User: The target is the nucleoid-associated protein GXO54_01025 from Chloroflexota bacterium, and the binder is a 65-residue minibinder.
Target sequence: MARRKGGLFGGLDPLALIQQLQAQLDQVQKEIAQTEVEGSAGGGAVRVVMRGDHKVVRIHIEPELLAEGDTEMLQDLLITAFNNAVAEVKRITEEKMGPIQKSLGSLGLPF
Starting binder, the first reference: SDEKMKAMGRILKAAIEKNEKFRRRFEELKRRYFETDSLEEKVKILLEILKLGIEAYMEDEARNS

A model of the two together, with the target as the first chain:
């Protein structure tokens, strides 16, 4: 298909397009899974490092926060930091998927 | 270009609509597309729809040759 002169669809080769988009998707999925992001709370007193595949890599809690002994505040800050980390995963996923989505959207197929 | 992509999309959609088996598969993929909130899953489904359309087009061309 890609080697033939004239190409299908006025010069677009749909099989080559599929191969290109599939390779691009595979690469982007690998990049996302290996990307680390951070969610934080309490001005950095609690920080959560998460990969794009949602694996939690590290948690940092300032010792001064532990010394306060306020369990409820620590729990609230952890929830916030985890939720902020999840939001960052979503953001980088959408950022990296954008070009592929734009290319496929130009076809108009699901509509 | 955008115009060439849109033209290809129309041709592929027409080929899908002409054959009942491809049309049924398309409707299922379309349902899954609208059910998911995952951009990553939406992109995967769009790629599957593209593959389906090309399959339908090639089969339609073989019949008319």
């Amino acid at each position: 298909m890609a080697r033939r002169k004239g190409g299908l669809f006025g010069g677009l080769d749909p099989l080559a397009l599929i191969q290109q988009l599939q390779a691009q998707l595979d690469q982007v999925q690998k990049e996302i899974a290996q990307t680390e992001v951070e969610g934080s709370a309490g001005g950095g007193a609690v920080r959560v490092v998460m990969r794009g595949d949602h694996k939690v890599v590290r948690i940092h809690i300032e010792p001064e926060l532990l010394a306060e002994g306020d369990t409820e505040m620590l729990q609230d800050l952890l929830i916030t930091a985890f939720n902020n980390a999840v939001a960052e995963v979503k953001r980088i996923t959408e950022e990296k998927m954008g070009p592929i989505q734009k290319s496929l959207g130009s076809l108009g197929l699901p509509f | 270009s955008d115009e060439k992509m849109k033209a290809m999309g129309r041709i592929l959609k027409a080929a899908i609509e002409k054959n009942e088996k491809f049309r049924r598969r398309f409707e299922e993929l379309k349902r899954r597309y609208f059910e998911t909130d995952s951009l990553e899953e939406k992109v995967k489904i769009l790629l599957e729809i593209l593959k389906l359309g090309i399959e339908a087009y090639m089969e339609d061309e073989a019949r008319n040759s």
Everything said here about structure and binding comes from computation; none of it has been measured in a laboratory. Round one puts aspartate in place of Tyr33 and isoleucine in place of Leu50. What's the predicted verdict?

Advisor: Unfavorable: weaker predicted binding, so the starting design remains the reference. Tyr33, on the binder's helix 2, rests against the target's Pro110; aspartate makes no lasting contact. On helix 3, Leu50 touches target Leu17, Ile18 and Leu107, while isoleucine swaps Leu17 for Leu104. A small charged side chain is probably a poor substitute for an aromatic ring beside proline, but the two edits can't be separated.

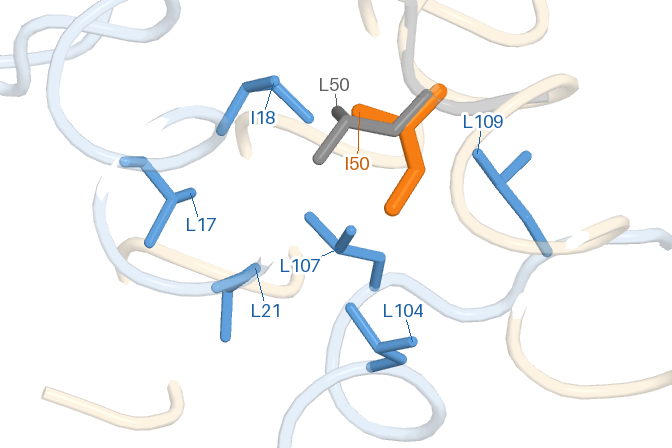
Isoleucine in place of Leu50, with the old side chain gray, the new one orange, and target residues including Leu17, Ile18 and Leu107 blue. These views use one predicted model apiece and draw its polar contacts as dashes; the discussion ignores those that don't recur across predictions.

User: Round two has tyrosine in place of Phe26, tryptophan in place of Lys44 and glutamine in place of Leu50. Is this variant predicted to be a weaker or stronger partner for the target?

Advisor: Much weaker, by prediction, and the reference stands. Tyr26 keeps Phe26's contact with target Pro110 and adds a hydrogen bond to its backbone. Trp44 loses the slight contacts Lys44 had with target Leu25 and Gln29. Gln50 hydrogen-bonds to the backbone of target Leu17 and Ile18 but no longer touches Leu107. A polar side chain probably suits this greasy patch badly, though the whole modelled pose also shifts, which blurs the cause.

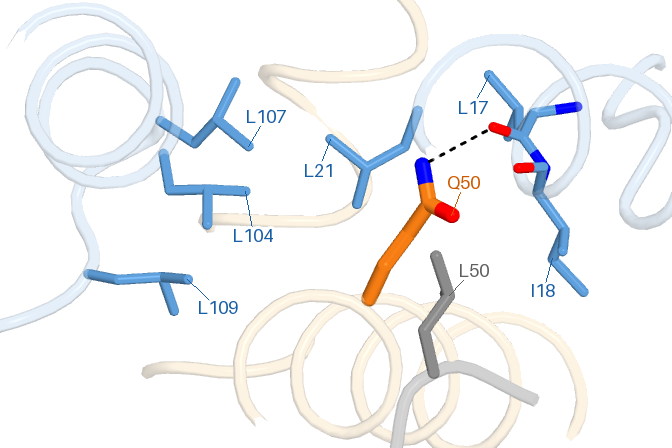
Glutamine in place of Leu50, near the target's Leu17, Ile18 and Leu21.

User: Round three is a single edit, methionine in place of Leu46. How does its predicted affinity compare with the reference?

Advisor: It is predicted to outperform the reference, and it becomes the new one. Position 46 is on helix 3. Leucine there touches only target Leu104; methionine keeps that and reaches Leu109 as well. Binder residues Leu12, Ile16 and Phe26 also gain contact with target Phe111, while Asp2 and Lys13 lose hydrogen bonds. Methionine's longer side chain may explain the extra reach.

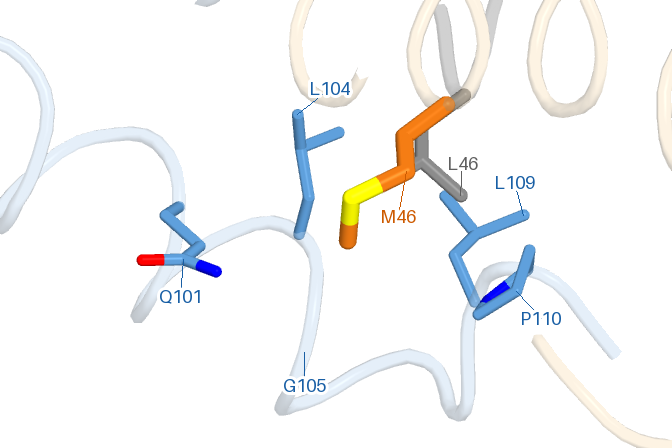
Methionine in place of Leu46, near the target's Leu104 and Leu109.

User: Round four combines phenylalanine in place of Lys13, alanine in place of Lys30 and tryptophan in place of Glu40. What is the predicted verdict?

Advisor: Unfavorable: binding is expected to weaken, and the methionine design stays as the reference. Phe13 trades target Phe111 for Leu109 and Pro110. Ala30 still touches Phe111 but loses Lys30's hydrogen bond to its backbone. Trp40 gives up Glu40's hydrogen bond to target Gln29 and its contact with Thr93, gaining Leu25. The two lost hydrogen bonds may matter, but no single edit can be blamed.

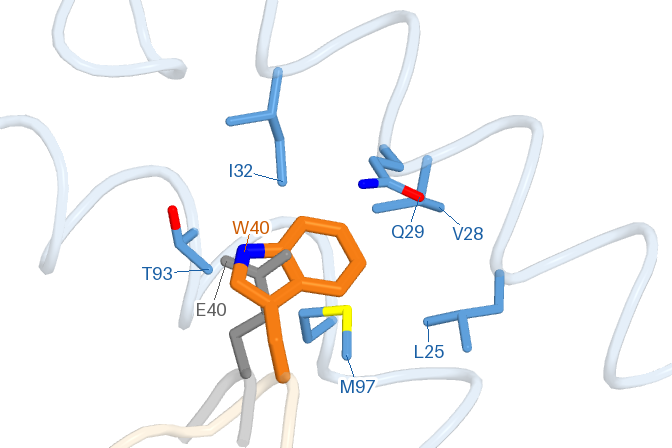
Tryptophan in place of Glu40, near the target's Leu25, Gln29 and Met97.

User: Round five brings glutamine in place of Glu40 and glutamine in place of Met46. Weaker or stronger, according to the model?

Advisor: Apparently neither; predicted binding is about the same, and the reference is kept. Gln40 retains the hydrogen bond to target Gln29 and the contact with Met97, losing only Thr93. Gln46 still touches Leu104 and Leu109, and adds a hydrogen bond to Leu109's backbone. Both swaps preserve most of the original contacts, which probably explains the small effect.

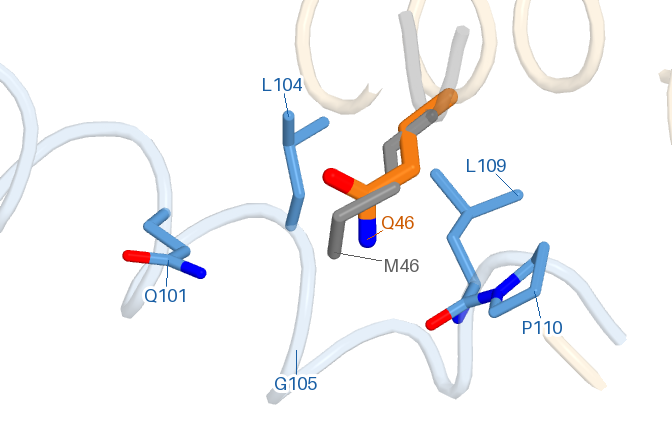
Glutamine in place of Met46, near the target's Leu104 and Leu109.

User: In round six, isoleucine takes the place of Lys13 and phenylalanine the place of Leu47. How does the pair compare with the reference in predicted affinity?

Advisor: It is predicted to fall short, so the reference doesn't change. Ile13 leaves target Phe111 for Leu109 and Pro110. On helix 3, Phe47 keeps Leu47's contacts with target Leu21 and Gln22 and adds Leu25 and Leu104. Meanwhile the binder's Leu12, Ile16 and Phe26 all lose Phe111. Phe47 touches more of the target, so the contacts at that position don't account for the result.

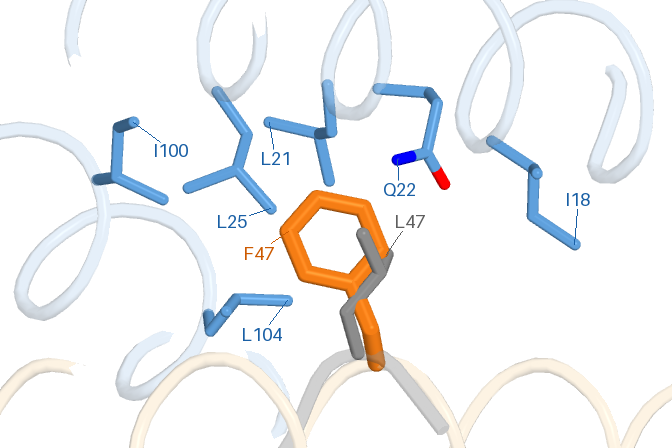
Phenylalanine in place of Leu47, near the target's Leu21, Gln22, Leu25 and Leu104.

User: Round seven places proline at Glu20 and leucine at Met46. What's the predicted verdict on the two together?

Advisor: Unfavorable: weaker predicted binding, and Met46 stays in the reference. Residue 20, on helix 2, has no steady target contact with either side chain. Leu46 keeps target Leu104 but gives up Leu109, reversing the gain of round three. That reversal probably contributes, although proline can also disturb a helix, and the two effects aren't isolated here.

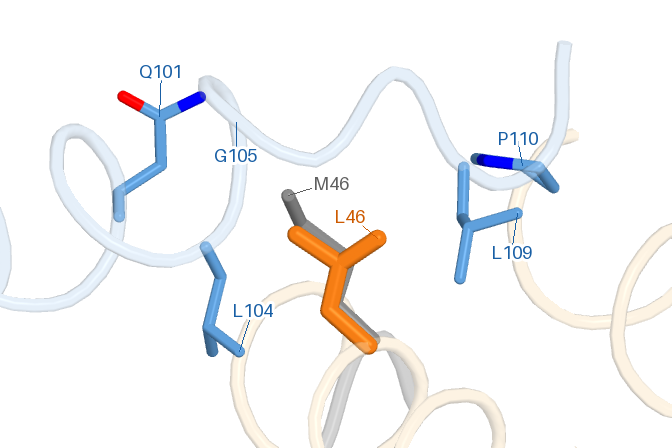
Leucine in place of Met46, near the target's Leu104 and Leu109.

User: Round eight has isoleucine in place of Glu40 and phenylalanine in place of Leu50. Is that a weaker or stronger partner in the predictions?

Advisor: Stronger, it appears, and both edits carry forward into a new reference. Ile40 loses the hydrogen bond to target Gln29 but still touches it, along with Thr93, Met97 and now Ile32. Leu50 in this reference touches only Leu107; Phe50 reaches Leu17, Ile18, Leu21, Leu104 and Leu107. A large aromatic ring probably fills this oily surface better, though the gain belongs to the pair.

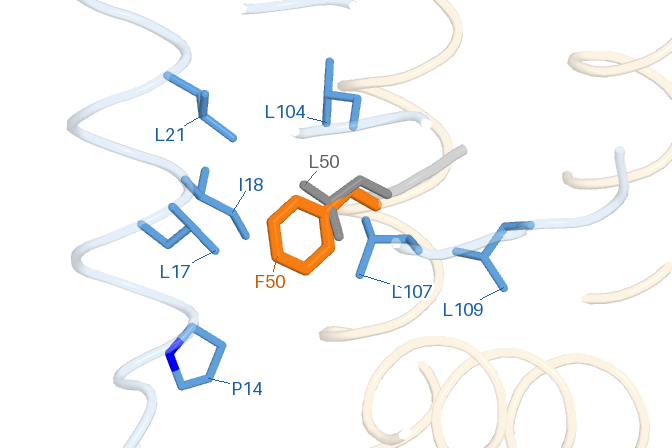
Phenylalanine in place of Leu50, near the target's Leu17, Ile18, Leu21, Leu104 and Leu107.

User: Round nine: arginine in place of Ala7 and isoleucine in place of Leu39. How does the predicted affinity compare?

Advisor: It matches the reference closely, as far as the model can tell, and the reference stays. Ala7, on helix 1, has no steady contact; Arg7 hydrogen-bonds to the backbone of target Leu8. Ile39 keeps Leu39's contacts with Thr93, Glu94 and Met97 and adds Gln101. Lys44 loses its hydrogen bond to target Gln29, which may offset what Arg7 gains.

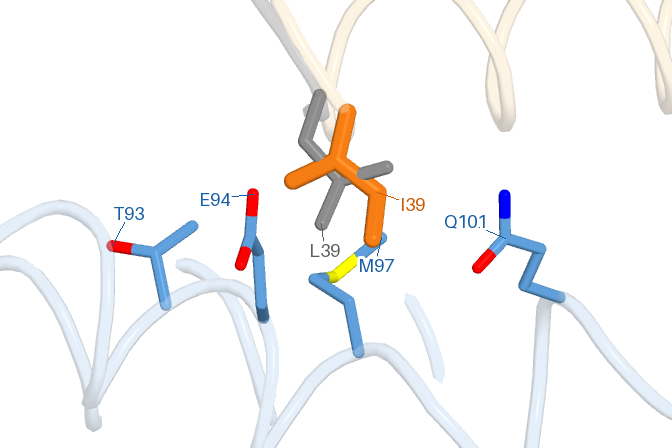
Isoleucine in place of Leu39, near the target's Thr93, Glu94, Met97 and Gln101.

User: Round ten makes three edits: valine in place of Met8, methionine in place of Gly9 and tyrosine in place of Ile49. What verdict does the model give?

Advisor: Unfavorable: weaker binding is predicted, and the reference holds. On helix 1, Val8 keeps target Phe9 and gains Pro14 but loses Leu12 and Leu107. Met9 presses on Leu107, which Gly9 only grazes. On helix 3, Tyr49 keeps Leu109 and Pro110 and adds Phe111. Valine's shorter side chain may cover less of the surface, but three edits share the result.

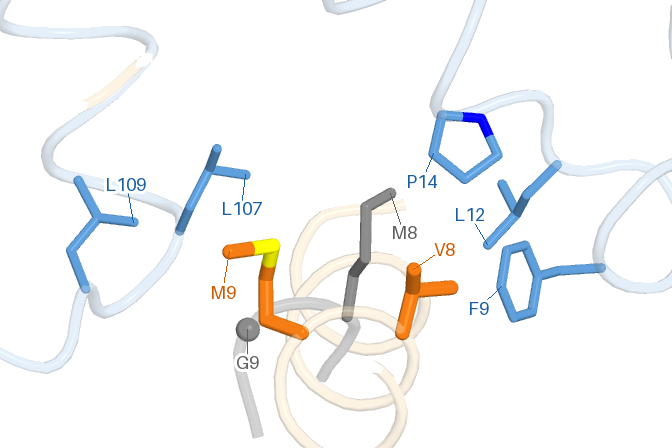
Valine in place of Met8 and methionine in place of Gly9, near the target's Phe9, Leu12, Pro14 and Leu107.

User: Round eleven is leucine in place of Met8, alone. Weaker or stronger, by prediction?

Advisor: Weaker, it appears, so Met8 stays in the reference. Leu8 keeps target Leu107 and picks up Pro14, but loses Phe9 and Leu12. Nearby, Lys4 loses its contact with Gly10 and the hydrogen bond to that residue's backbone. With only one edit, the drop can be assigned to it; the smaller set of contacts around the start of the target's site is a likely reason.

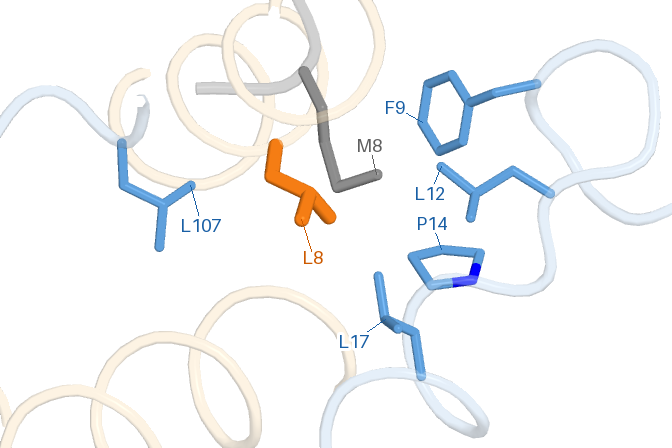
Leucine in place of Met8, near the target's Phe9, Leu12, Pro14 and Leu107.

User: Round twelve pairs threonine in place of Gly9 with alanine in place of Ile54. How does this variant's predicted affinity compare with the reference?

Advisor: It falls far short in the predictions, and the reference is unchanged. Thr9 now touches target Pro110. On helix 3, Ile54 sits against Pro14 and Ile18, whereas Ala54 has only slight contact with Leu15 and Ile18. Asp2 and Lys4 also lose their hydrogen bonds to the target. Alanine is probably too small to cover this greasy spot, though threonine may share the blame.

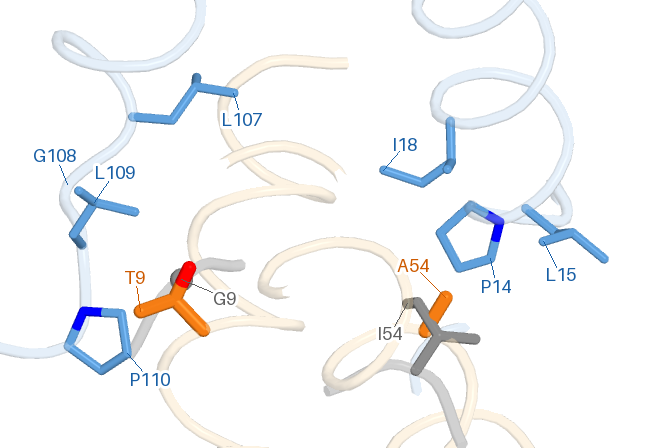
Alanine in place of Ile54 and threonine in place of Gly9, near the target's Pro14, Ile18 and Pro110.

User: In round thirteen, glutamate replaces Lys4 and arginine replaces Ala7. What's the predicted verdict?

Advisor: Indifferent: no real change is predicted, and the reference stays. Glu4 still lies against target Gly10 and Leu12 but lacks Lys4's hydrogen bond to Gly10's backbone. Arg7 again forms one to the backbone of Leu8. One hydrogen bond may roughly stand in for the other.

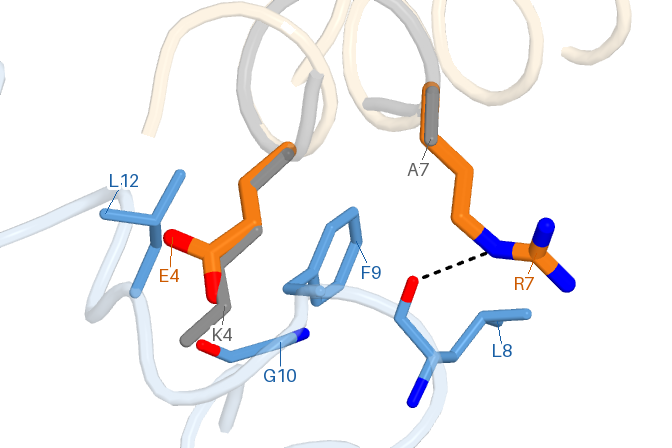
Glutamate in place of Lys4 and arginine in place of Ala7, near the target's Leu8, Gly10 and Leu12.

User: Round fourteen has isoleucine in place of Tyr33 and methionine in place of Lys51. Does the model see a weaker or stronger partner?

Advisor: Neither, apparently; predicted binding is about equal, and the reference is kept. Ile33 still touches target Phe111, as Tyr33 does. Met51, on helix 3, keeps Ile18 but loses Lys51's hydrogen bond to Gln22. Both new side chains hold on to a greasy contact, which may be why little changes.

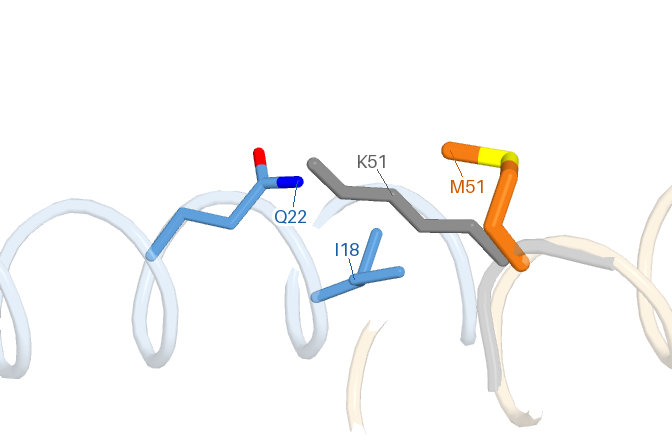
Methionine in place of Lys51, near the target's Ile18 and Gln22.

User: Round fifteen puts glutamine in place of Met8, methionine in place of Val43 and leucine in place of Phe50. How does it compare in predicted affinity?

Advisor: It is predicted to fall short of the reference, which stays. Gln8 keeps target Phe9 but loses Leu12 and Leu107, gaining Leu8 and a hydrogen bond to its backbone. Met43 keeps Val43's contacts and adds Leu25 and Leu104. Leu50 loses Leu17, Leu21 and Leu104, keeping Ile18 and Leu107. The smaller side chain at 50 is a plausible cause, but the pose shifts and the edits are not separated.

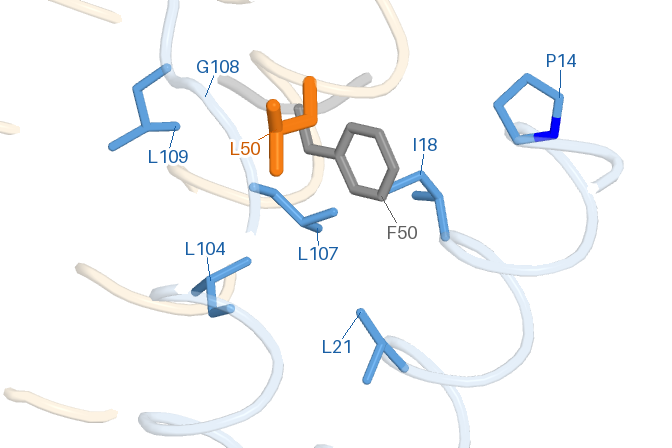
Leucine in place of Phe50, near the target's Ile18, Leu21, Leu104 and Leu107.

User: Round sixteen returns to leucine in place of Met8, now with tyrosine in place of Phe34 and valine in place of Ile54. What's the verdict in the predictions?

Advisor: Favorable: stronger predicted binding, and all three edits enter the new reference. This time Leu8 keeps target Phe9, Leu12 and Leu107 and adds Pro14. Tyr34, on helix 2, still touches Phe111. Val54 keeps Ile18 but drops Pro14. Leucine alone does worse in round eleven, so the gain seems to depend on its companions; which one matters isn't clear.

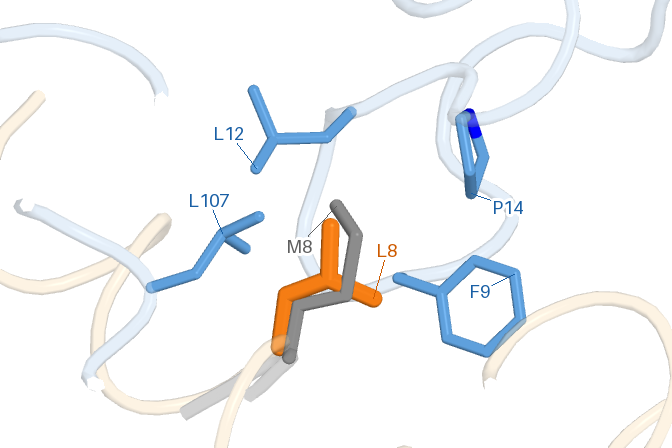
Leucine in place of Met8, near the target's Phe9, Leu12, Pro14 and Leu107.

User: Round seventeen offers tryptophan in place of Tyr33 and histidine in place of Ile40. Weaker or stronger, on the model's reading?

Advisor: Weaker, it appears, and the reference remains. Trp33 moves from target Phe111 to Pro110. His40 keeps only Met97, losing Ile40's contacts with Gln29 and Thr93, and Lys44 loses its hydrogen bond to Gln29. Histidine is more polar than isoleucine and probably suits this spot less, though tryptophan may contribute.

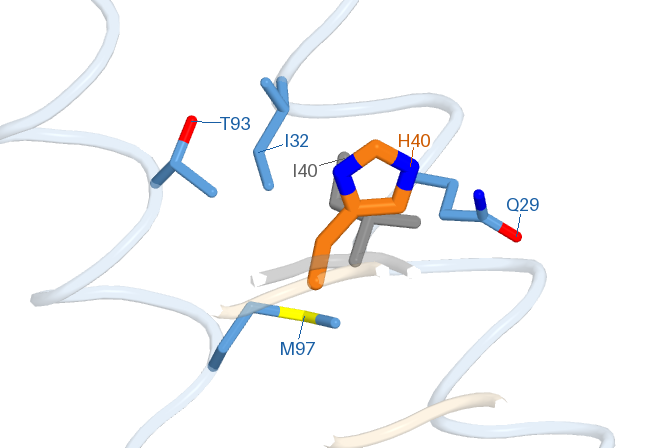
Histidine in place of Ile40, near the target's Gln29, Thr93 and Met97.

User: Round eighteen changes three residues: methionine in place of Lys4, tyrosine in place of Met46 and phenylalanine in place of Leu47. How does its predicted affinity compare?

Advisor: It is predicted to be far worse than the reference, which stays. Met4 keeps target Gly10 and Leu12. Tyr46 keeps Leu104 and adds Leu109, Phe111 and a hydrogen bond to Leu109's backbone; Phe47 adds Ile18. The edited positions gain contacts, so they don't explain the drop. Elsewhere, Leu8 and Phe50 lose Pro14, and Ile49 loses Pro110, perhaps because the bulkier rings crowd their neighbors.

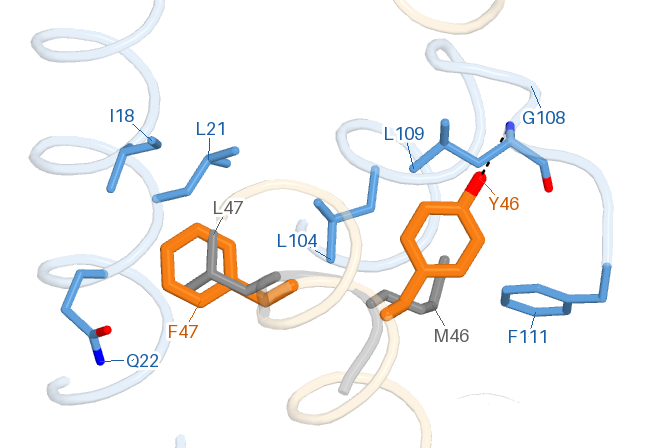
Phenylalanine in place of Leu47 and tyrosine in place of Met46, near the target's Leu21, Gln22, Leu104 and Leu109.

User: Round nineteen is tyrosine in place of Ile11, by itself. What's the predicted verdict?

Advisor: Indifferent: no real change is expected, and the reference stands. Ile11, on helix 1, touches only target Phe9, and Tyr11 does the same. Leu12 gains Phe111. An aromatic ring and a greasy branched side chain both seem acceptable against phenylalanine here.

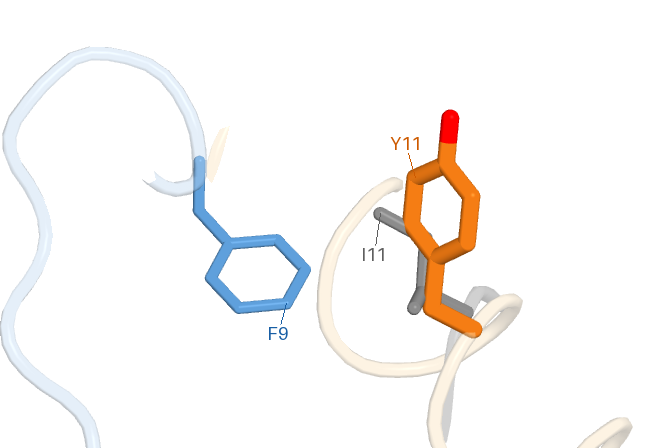
Tyrosine in place of Ile11, near the target's Phe9.

User: Which design is the overall best, then?

Advisor: The reference set in round sixteen, with a large predicted improvement over the start. It carries Leu8, Tyr34, Ile40, Met46, Phe50 and Val54.
Final binder: SDEKMKALGRILKAAIEKNEKFRRRFEELKRRYYETDSLIEKVKIMLEIFKLGVEAYMEDEARNS

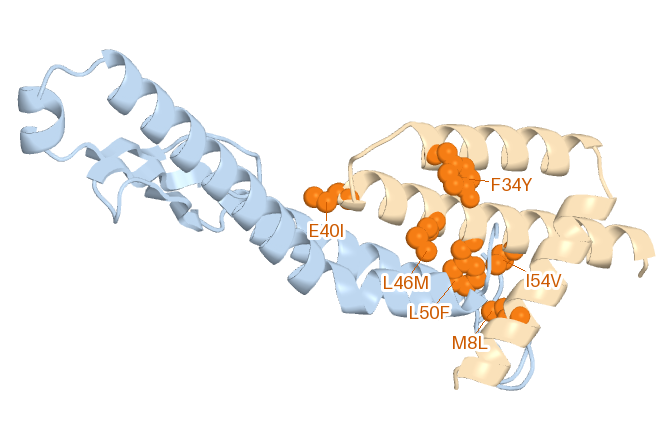
The whole final complex, with the target pale blue, the binder pale orange, and the side chains that differ from the start as orange spheres.

User: What does this target want from a binder?

Advisor: The predictions favor a greasy helix 3 set against the target's own oily helices. Position 50 carries much of it: phenylalanine touches Pro14, Leu17, Ile18, Leu21, Leu104 and Leu107, and every variant with leucine, isoleucine or glutamine there in place of the reference residue ranks lower, though always alongside other edits. Position 46 favors methionine, the clearest single gain; glutamine seems tolerable, while tyrosine appears in a much weaker combination. Position 40 favors isoleucine near Gln29, Thr93 and Met97, over tryptophan or histidine. Leucine looks best kept at 47, since both combinations with phenylalanine lose.

At 54, a mid-sized greasy side chain such as valine or isoleucine is favored over alanine. On helix 1, position 8 needs a greasy side chain touching Phe9, Leu12 and Leu107, but leucine pays off only in the right company. Gly9 and Lys13 are safest left alone, as every combination that changes them ranks lower. On helix 2, Phe26, Tyr33 and Tyr34 cover Pro110 and Phe111; aspartate at 33 is best avoided.

Positions 4, 7, 11, 39 and 51 look more forgiving, at least for the milder swaps. The broader lesson is that adding contacts isn't enough: a bulky side chain can gain several and still come with weaker predicted binding.